Side-chain changes in a minibinder against a TetR-family regulator

A lone tryptophan lay among the phenylalanines, tyrosines and methionines of a broad, mostly helical binding site. The site belonged to the target, a TetR-family transcriptional regulator from Bacteroidota, and the binder was a three-helix protein of 72 residues. All structures and binding effects described here were predicted by computer, and none was measured in a laboratory.

Target sequence: MAQVQKEDIRRIILQAARGEFLQKGFKDTSMRTISRLSGVTLSNIYNYFRDKDEIFRAVLTPLLNAFEQLFAEHNSDDYMSKEFFSMDSHQKKLIDDFMVIPTNYRTELKILLFNSAGSSLENFRDTFVDRYTQESLRYMKLMKERYPHIKADFSDFFLHSMCSLWLTVMGEIVTHDELTDADIKQFITEYITFGTAGWKALMKI

Starting binder sequence: SLSPYLRLFFRLLREAREEDGGGPRYTSDQFMRAFERYIDKLEEIFGEKEAIEFAFAYGPFLIFFFAMEQNL

In the starting model, binder helix 3 ran across the aromatic part of the site, reaching that tryptophan, W166, along with target F128, Y132 and Y139. Helix 2 paired acidic side chains with target R138 and R146, while helix 1 met target residues from L70 to D97. Each mutant carried one change and was compared with the incumbent, the best design up to that point. Changes always refer to binder residues.

Mutant 1. A55→R replaced a helix 3 alanine that touched target M143 and formed a backbone hydrogen bond with Y139. Predicted affinity fell sharply. The arginine kept both interactions and spread over target Y139 and Y147, but its positive charge came close to R146. Repulsion and crowding probably outweighed the added contact, and nearby binder I39 lost its contact with target Y147.

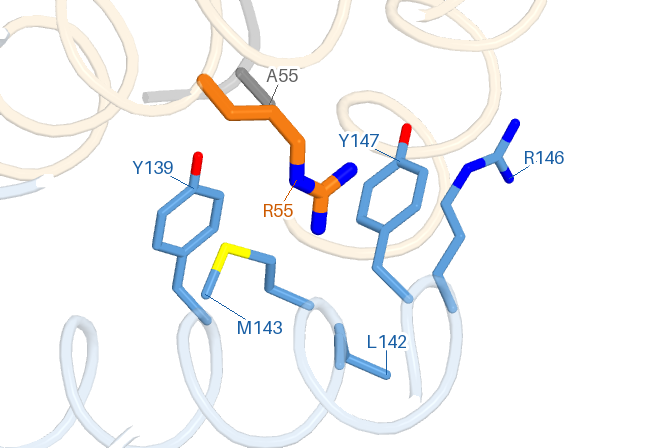
A55→R beside target Y139, M143, R146 and Y147, with the old side chain in gray, the new one in orange and target residues in blue. The close-ups each come from a single predicted structure, whose polar contacts are dashed; the discussion ignores those that don't recur across predictions.

Mutant 2. E53→A removed a helix 3 glutamate that only grazed target K200. The change was computed to be unfavorable. Alanine sat against the lysine but offered it no negative charge. Opposite charges attract even without close contact, so the loss of that attraction was a likely cause.

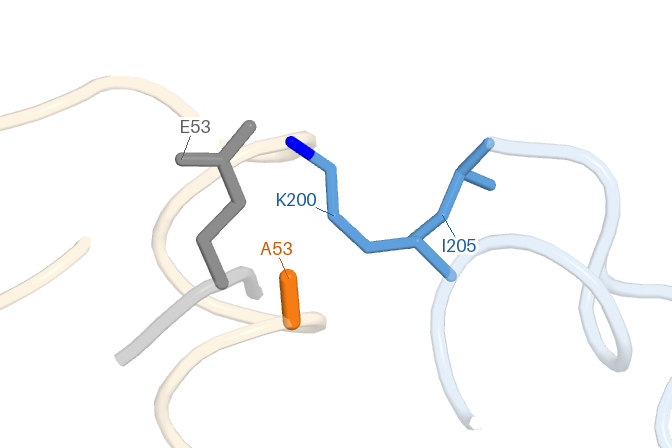
E53→A with target K200 and I205.

Mutant 3. I63→N put a polar amide in place of a helix 3 isoleucine nestled among target Y132, E135, S136 and Y139. Predicted binding was reduced. Asparagine retained only Y132 and E135, and binder M32 lost touch with target E135 and Y139. The space between the two tyrosines seemed to suit a hydrocarbon, since burying an amide is costly unless new hydrogen bonds replace those it made with water.

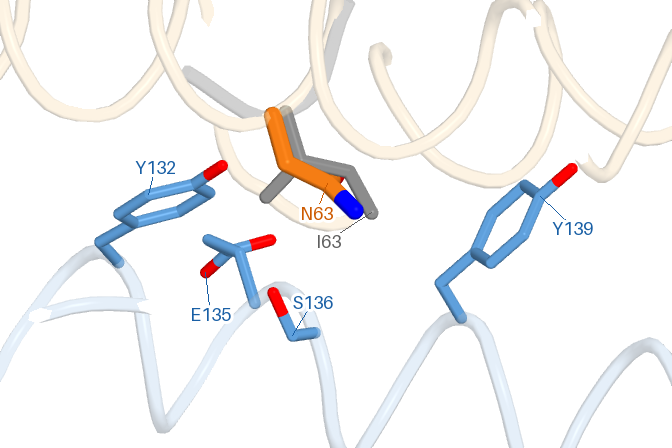
I63→N among target Y132, E135, S136 and Y139.

Mutant 4. A67→D introduced an acid one turn farther along helix 3, where alanine rested against target F128, R131 and Y132. This was expected to hurt badly. Aspartate lost Y132 and lay near the like charge of target E135, while binder Q70 lost its hydrogen bond to target R131. Partly burying a carboxylate beside another acid probably accounted for the large penalty.

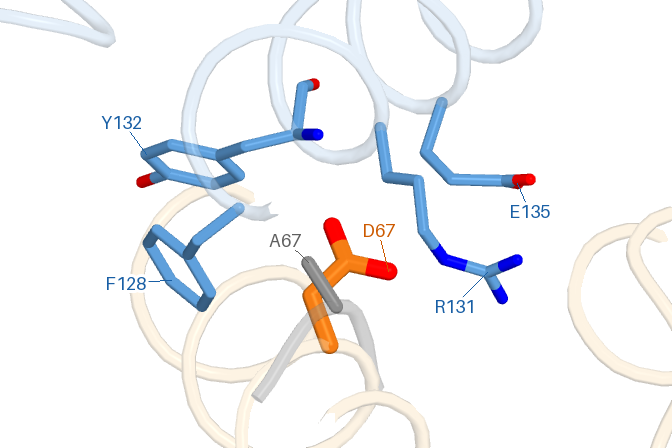
A67→D with target F128, R131, Y132 and E135.

Mutant 5. S1→T added a methyl group to the binder's first residue, a loop serine that scarcely reached target D97. Predicted binding was unchanged. Threonine remained just as peripheral, which suggested that the extra carbon had little to interact with.

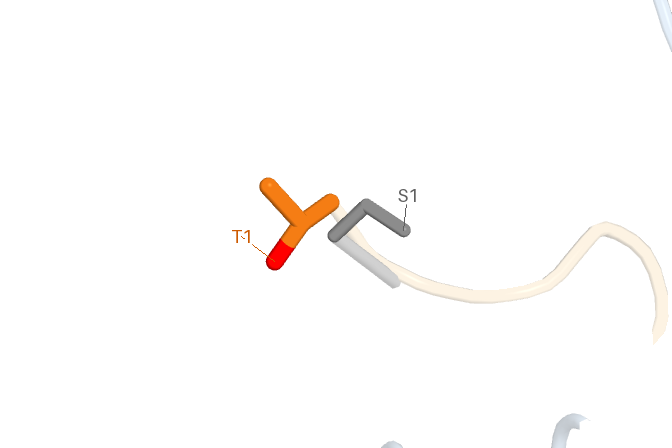
S1→T, with no target residue close enough to be drawn.

Mutant 6. A67→R placed a long, positive side chain where the helix 3 alanine met target F128, R131 and Y132. Predicted affinity fell. Arginine kept those neighbors and reached target E135, but it approached the positive R131, from which binder Q70 disengaged. With both an acid and a base lining this spot, either charge met a repelling partner, so the small, neutral alanine apparently fitted better than aspartate or arginine.

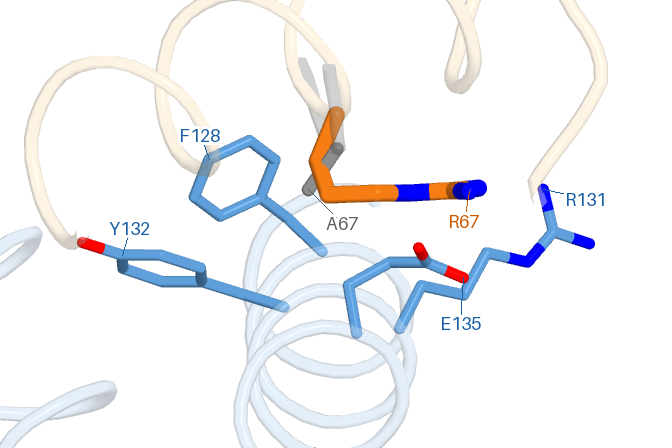
A67→R with target F128, R131, Y132 and E135.

Mutant 7. F64→V exchanged a helix 3 ring touching target F128, Y132 and W166 for a small branched side chain. The change was computed to be neutral. Valine still reached all three aromatic residues, suggesting that nonpolar contact here did not require a ring.

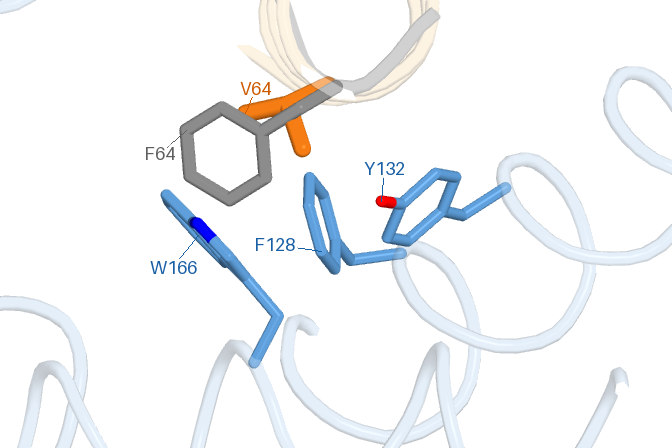
F64→V beside target F128, Y132 and W166.

Mutant 8. I45→V trimmed one carbon from a helix 2 residue lying against target K82 and F85. Predicted affinity held steady. Valine kept K82 and traded F85 for target M80 and S81, so one modest set of contacts may simply have replaced another.

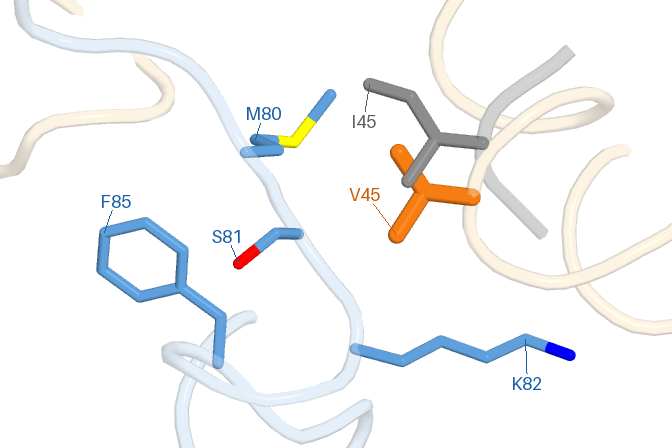
I45→V near target M80, S81, K82 and F85.

Mutant 9. F46→Y added a hydroxyl to a helix 2 ring that contacted target K82, F85, S86 and M87. It was expected neither to help nor to hurt. Tyrosine retained only F85, and the contacts did not explain why that loss was tolerated.

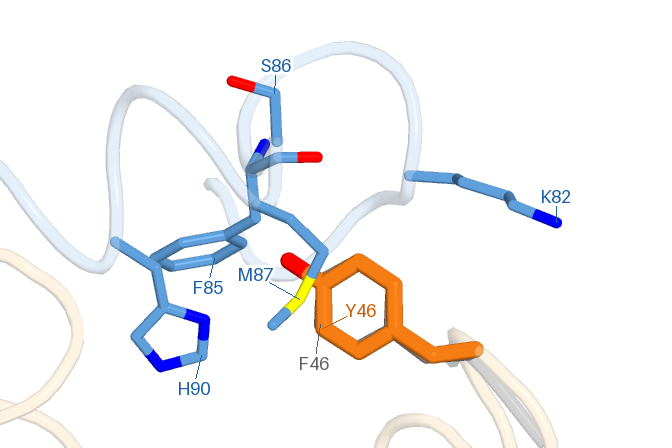
F46→Y with target K82, F85, S86 and M87.

Mutant 10. D40→L substituted leucine for a helix 2 aspartate that formed a salt bridge with target R146. Predicted binding stayed about the same. Leucine leaned against the arginine, whose long side chain offers some nonpolar surface. Binder E43 also had a salt bridge to R146, which may have made this one dispensable.

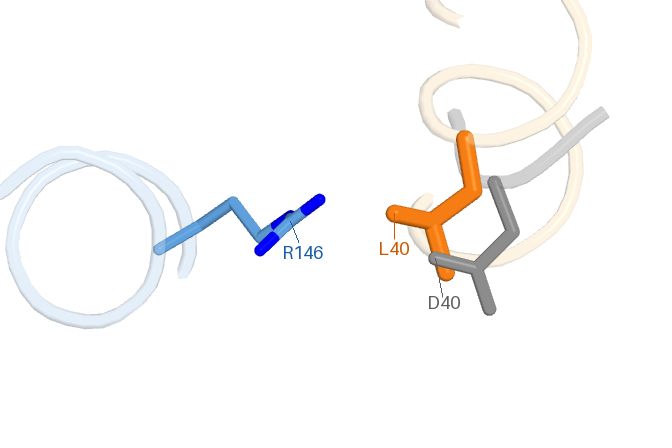
D40→L next to target R146.

Mutant 11. F61→K put a flexible, charged side chain into helix 3, where phenylalanine touched target L94, D97 and F98. There was no appreciable shift in predicted affinity. Lysine kept F98 and extended toward target W166, Y191 and I192. Its hydrocarbon stem might have stood in for part of the ring, and aromatic neighbors can stabilize a cation, though the contacts alone could not establish either explanation.

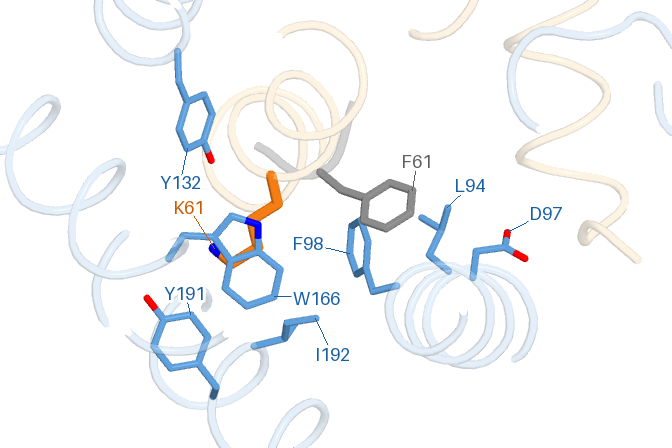
F61→K among target L94, D97, F98, W166, Y191 and I192.

Mutant 12. L8→I moved the branch point of a helix 1 side chain that met target M80 and F85. The computed effect was negligible. Isoleucine kept both and added target D78 and Y79. Elsewhere, binder R7 gained a salt bridge to target D78, while binder R14 lost a hydrogen bond to the backbone of target F71. Gains and losses along the helix plausibly canceled.

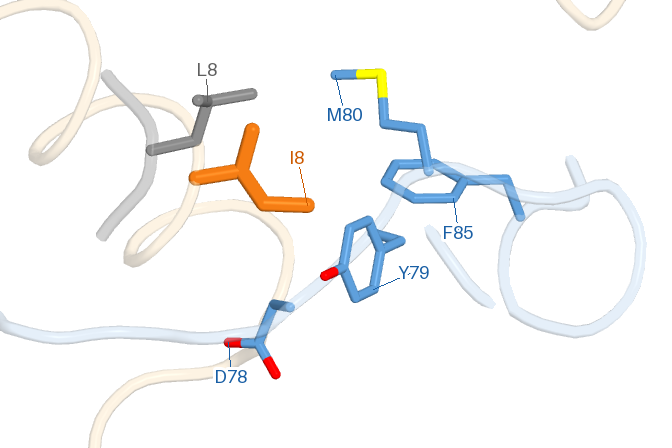
L8→I with target D78, Y79, M80 and F85.

Mutant 13. K41→L removed the charge from a helix 2 position adjoining target M80. This left predicted binding unchanged, and the starting design remained the incumbent. Leucine touched the same methionine and found no further partner, so the more hydrophobic side chain apparently had little to gain.

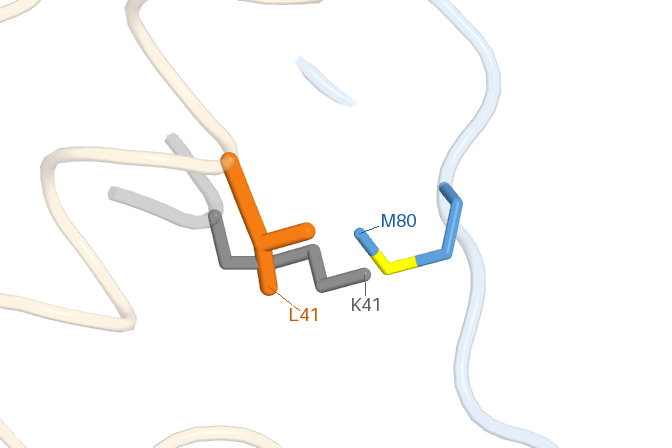
K41→L beside target M80.

Mutant 14. F54→I replaced a helix 3 ring, whose only contact was target H90, with a branched aliphatic side chain. Predicted affinity rose, and this mutant became the incumbent. Isoleucine kept H90 and also engaged target M87, with no contacts altered elsewhere. Its compact shape probably fitted against the histidine and methionine better than a flat ring did, allowing a smaller residue to reach an extra partner.

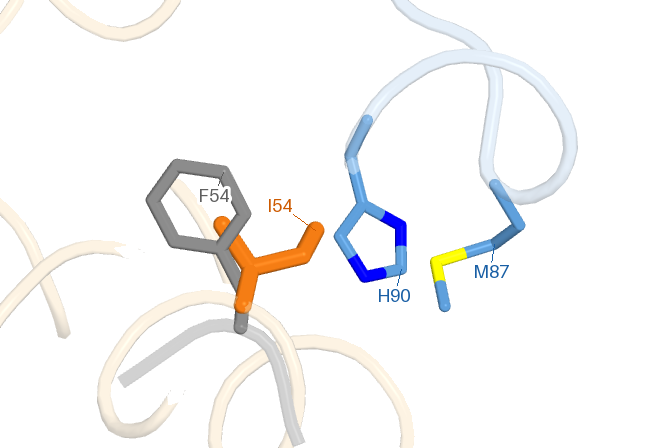
F54→I with target M87 and H90.

Mutant 15. L6→H, made on the incumbent carrying I54, altered a helix 1 leucine that lay against target D97. It was expected to leave affinity much as it was. Histidine preserved the contact and added a hydrogen bond to the aspartate. Such bonds often yield little because both partners must give up water, and that may have applied here.

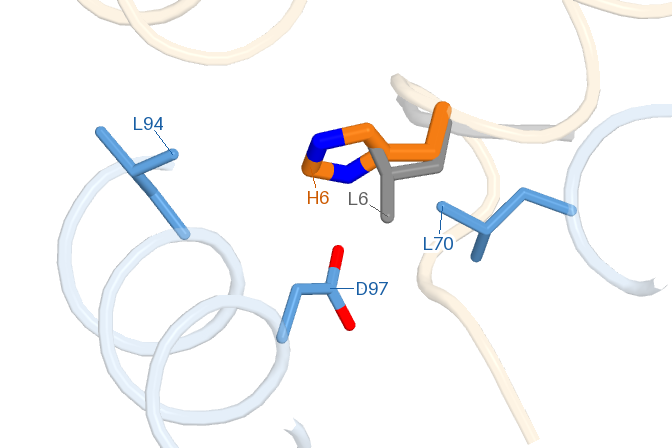
L6→H near target L70, L94 and D97.

Mutant 16. F65→L put leucine in place of a helix 3 phenylalanine that touched target F67 and I101 in the incumbent. Predicted binding was improved, and the change was carried forward alongside I54. Leucine kept F67, gave up I101 and met target L70 and F71. Binder F64 also reached target M170, and binder E69 reached target F67. The smaller, more adaptable side chain may have let this stretch of helix settle more snugly against the hydrophobic surface.

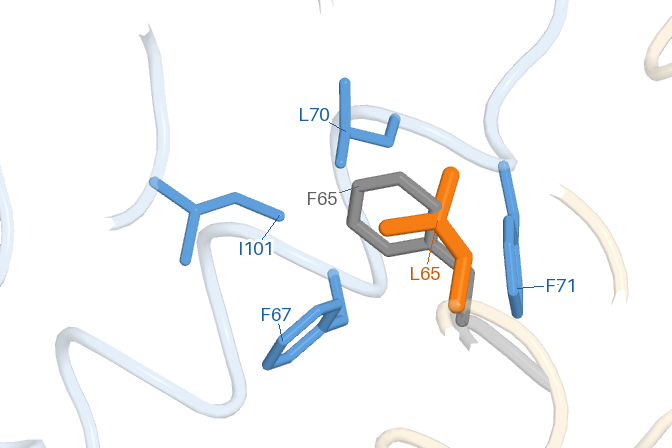
F65→L among target F67, L70, F71 and I101.

Mutant 17. L2→K brought a positive charge to the binder's opening loop, where leucine contacted target L70. The change was computed to be neither favorable nor unfavorable. Lysine kept that contact and formed hydrogen bonds to the backbone of target Q69, L70 and A72, while binder L65 lost target F71. That loss, or the cost of immobilizing a flexible lysine, could have offset the new bonds.

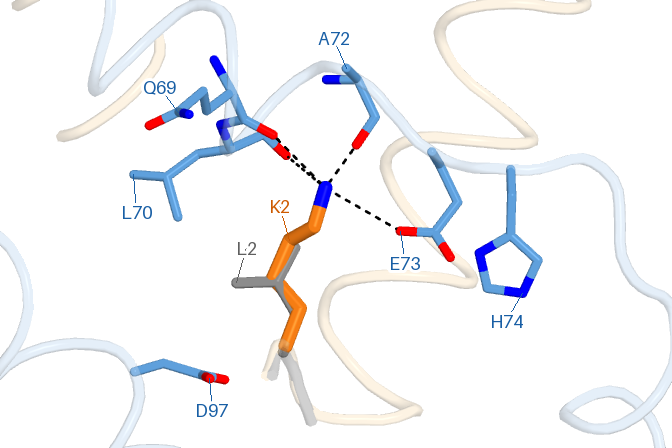
L2→K beside target Q69, L70 and A72.

Mutant 18. N71→S shortened a residue at the end of helix 3 that touched target F124 and T127 and hydrogen-bonded to the threonine. Predicted affinity was essentially unaltered, so the incumbent stayed. Serine lost T127 and its hydrogen bond, kept F124 and gained target F128, and binder L65 again lost target F71. The bond near the binder's terminus probably contributed little on balance.

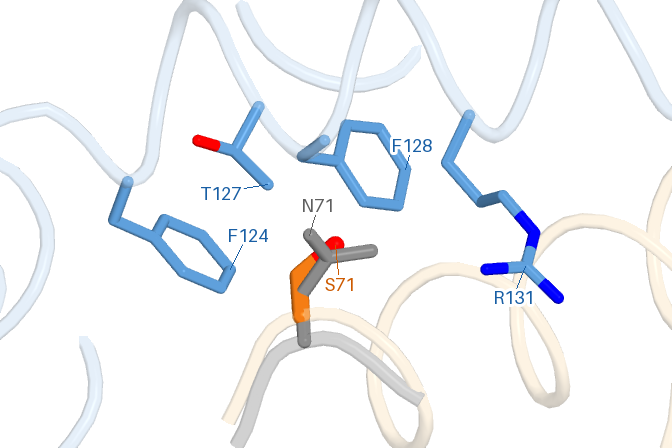
N71→S with target F124, T127 and F128.

The best design overall was mutant 16, which combined F54→I and F65→L. Its predicted binding was greatly improved over the start, and its interface was modelled with confidence.

Final binder sequence: SLSPYLRLFFRLLREAREEDGGGPRYTSDQFMRAFERYIDKLEEIFGEKEAIEIAFAYGPFLIFLFAMEQNL

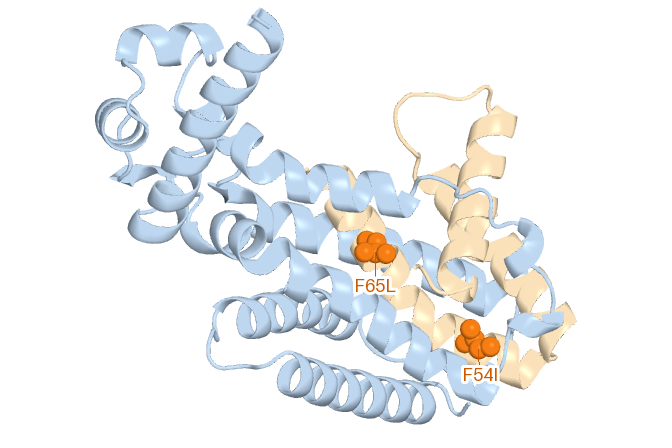
The whole final complex, with the target in pale blue, the binder in pale orange and the changed side chains, I54 and L65, as orange spheres.

Taken together, the predictions favored a binder whose helix 3 carried the interface with nonpolar side chains of well-matched shape. Branched aliphatic residues were preferred to phenylalanine at two binder positions: isoleucine at 54, against target M87 and H90, and leucine at 65, against target F67, L70 and F71. Position 63 favored hydrophobic isoleucine between target Y132 and Y139, and positions 55 and 67 favored small, neutral alanine over the charged replacements tried. Binder F56, M68 and L72 also made broad hydrophobic contacts, although no mutant tested them.

Around that core, the predictions favored an acid at binder position 53, which formed a salt bridge with target K200 in the final model. Helix 2 supplied further acids for target R138 and R146, though binder D40 could be replaced. The substitutions tried in the opening loop and the first two helices, and at positions 61, 64 and 71, made little computed difference, even when they added hydrogen bonds. What the predictions argued against was removing the acid at 53, putting a polar amide at 63, and introducing charges at 55 or 67 beside like charges on target R146, R131 or E135.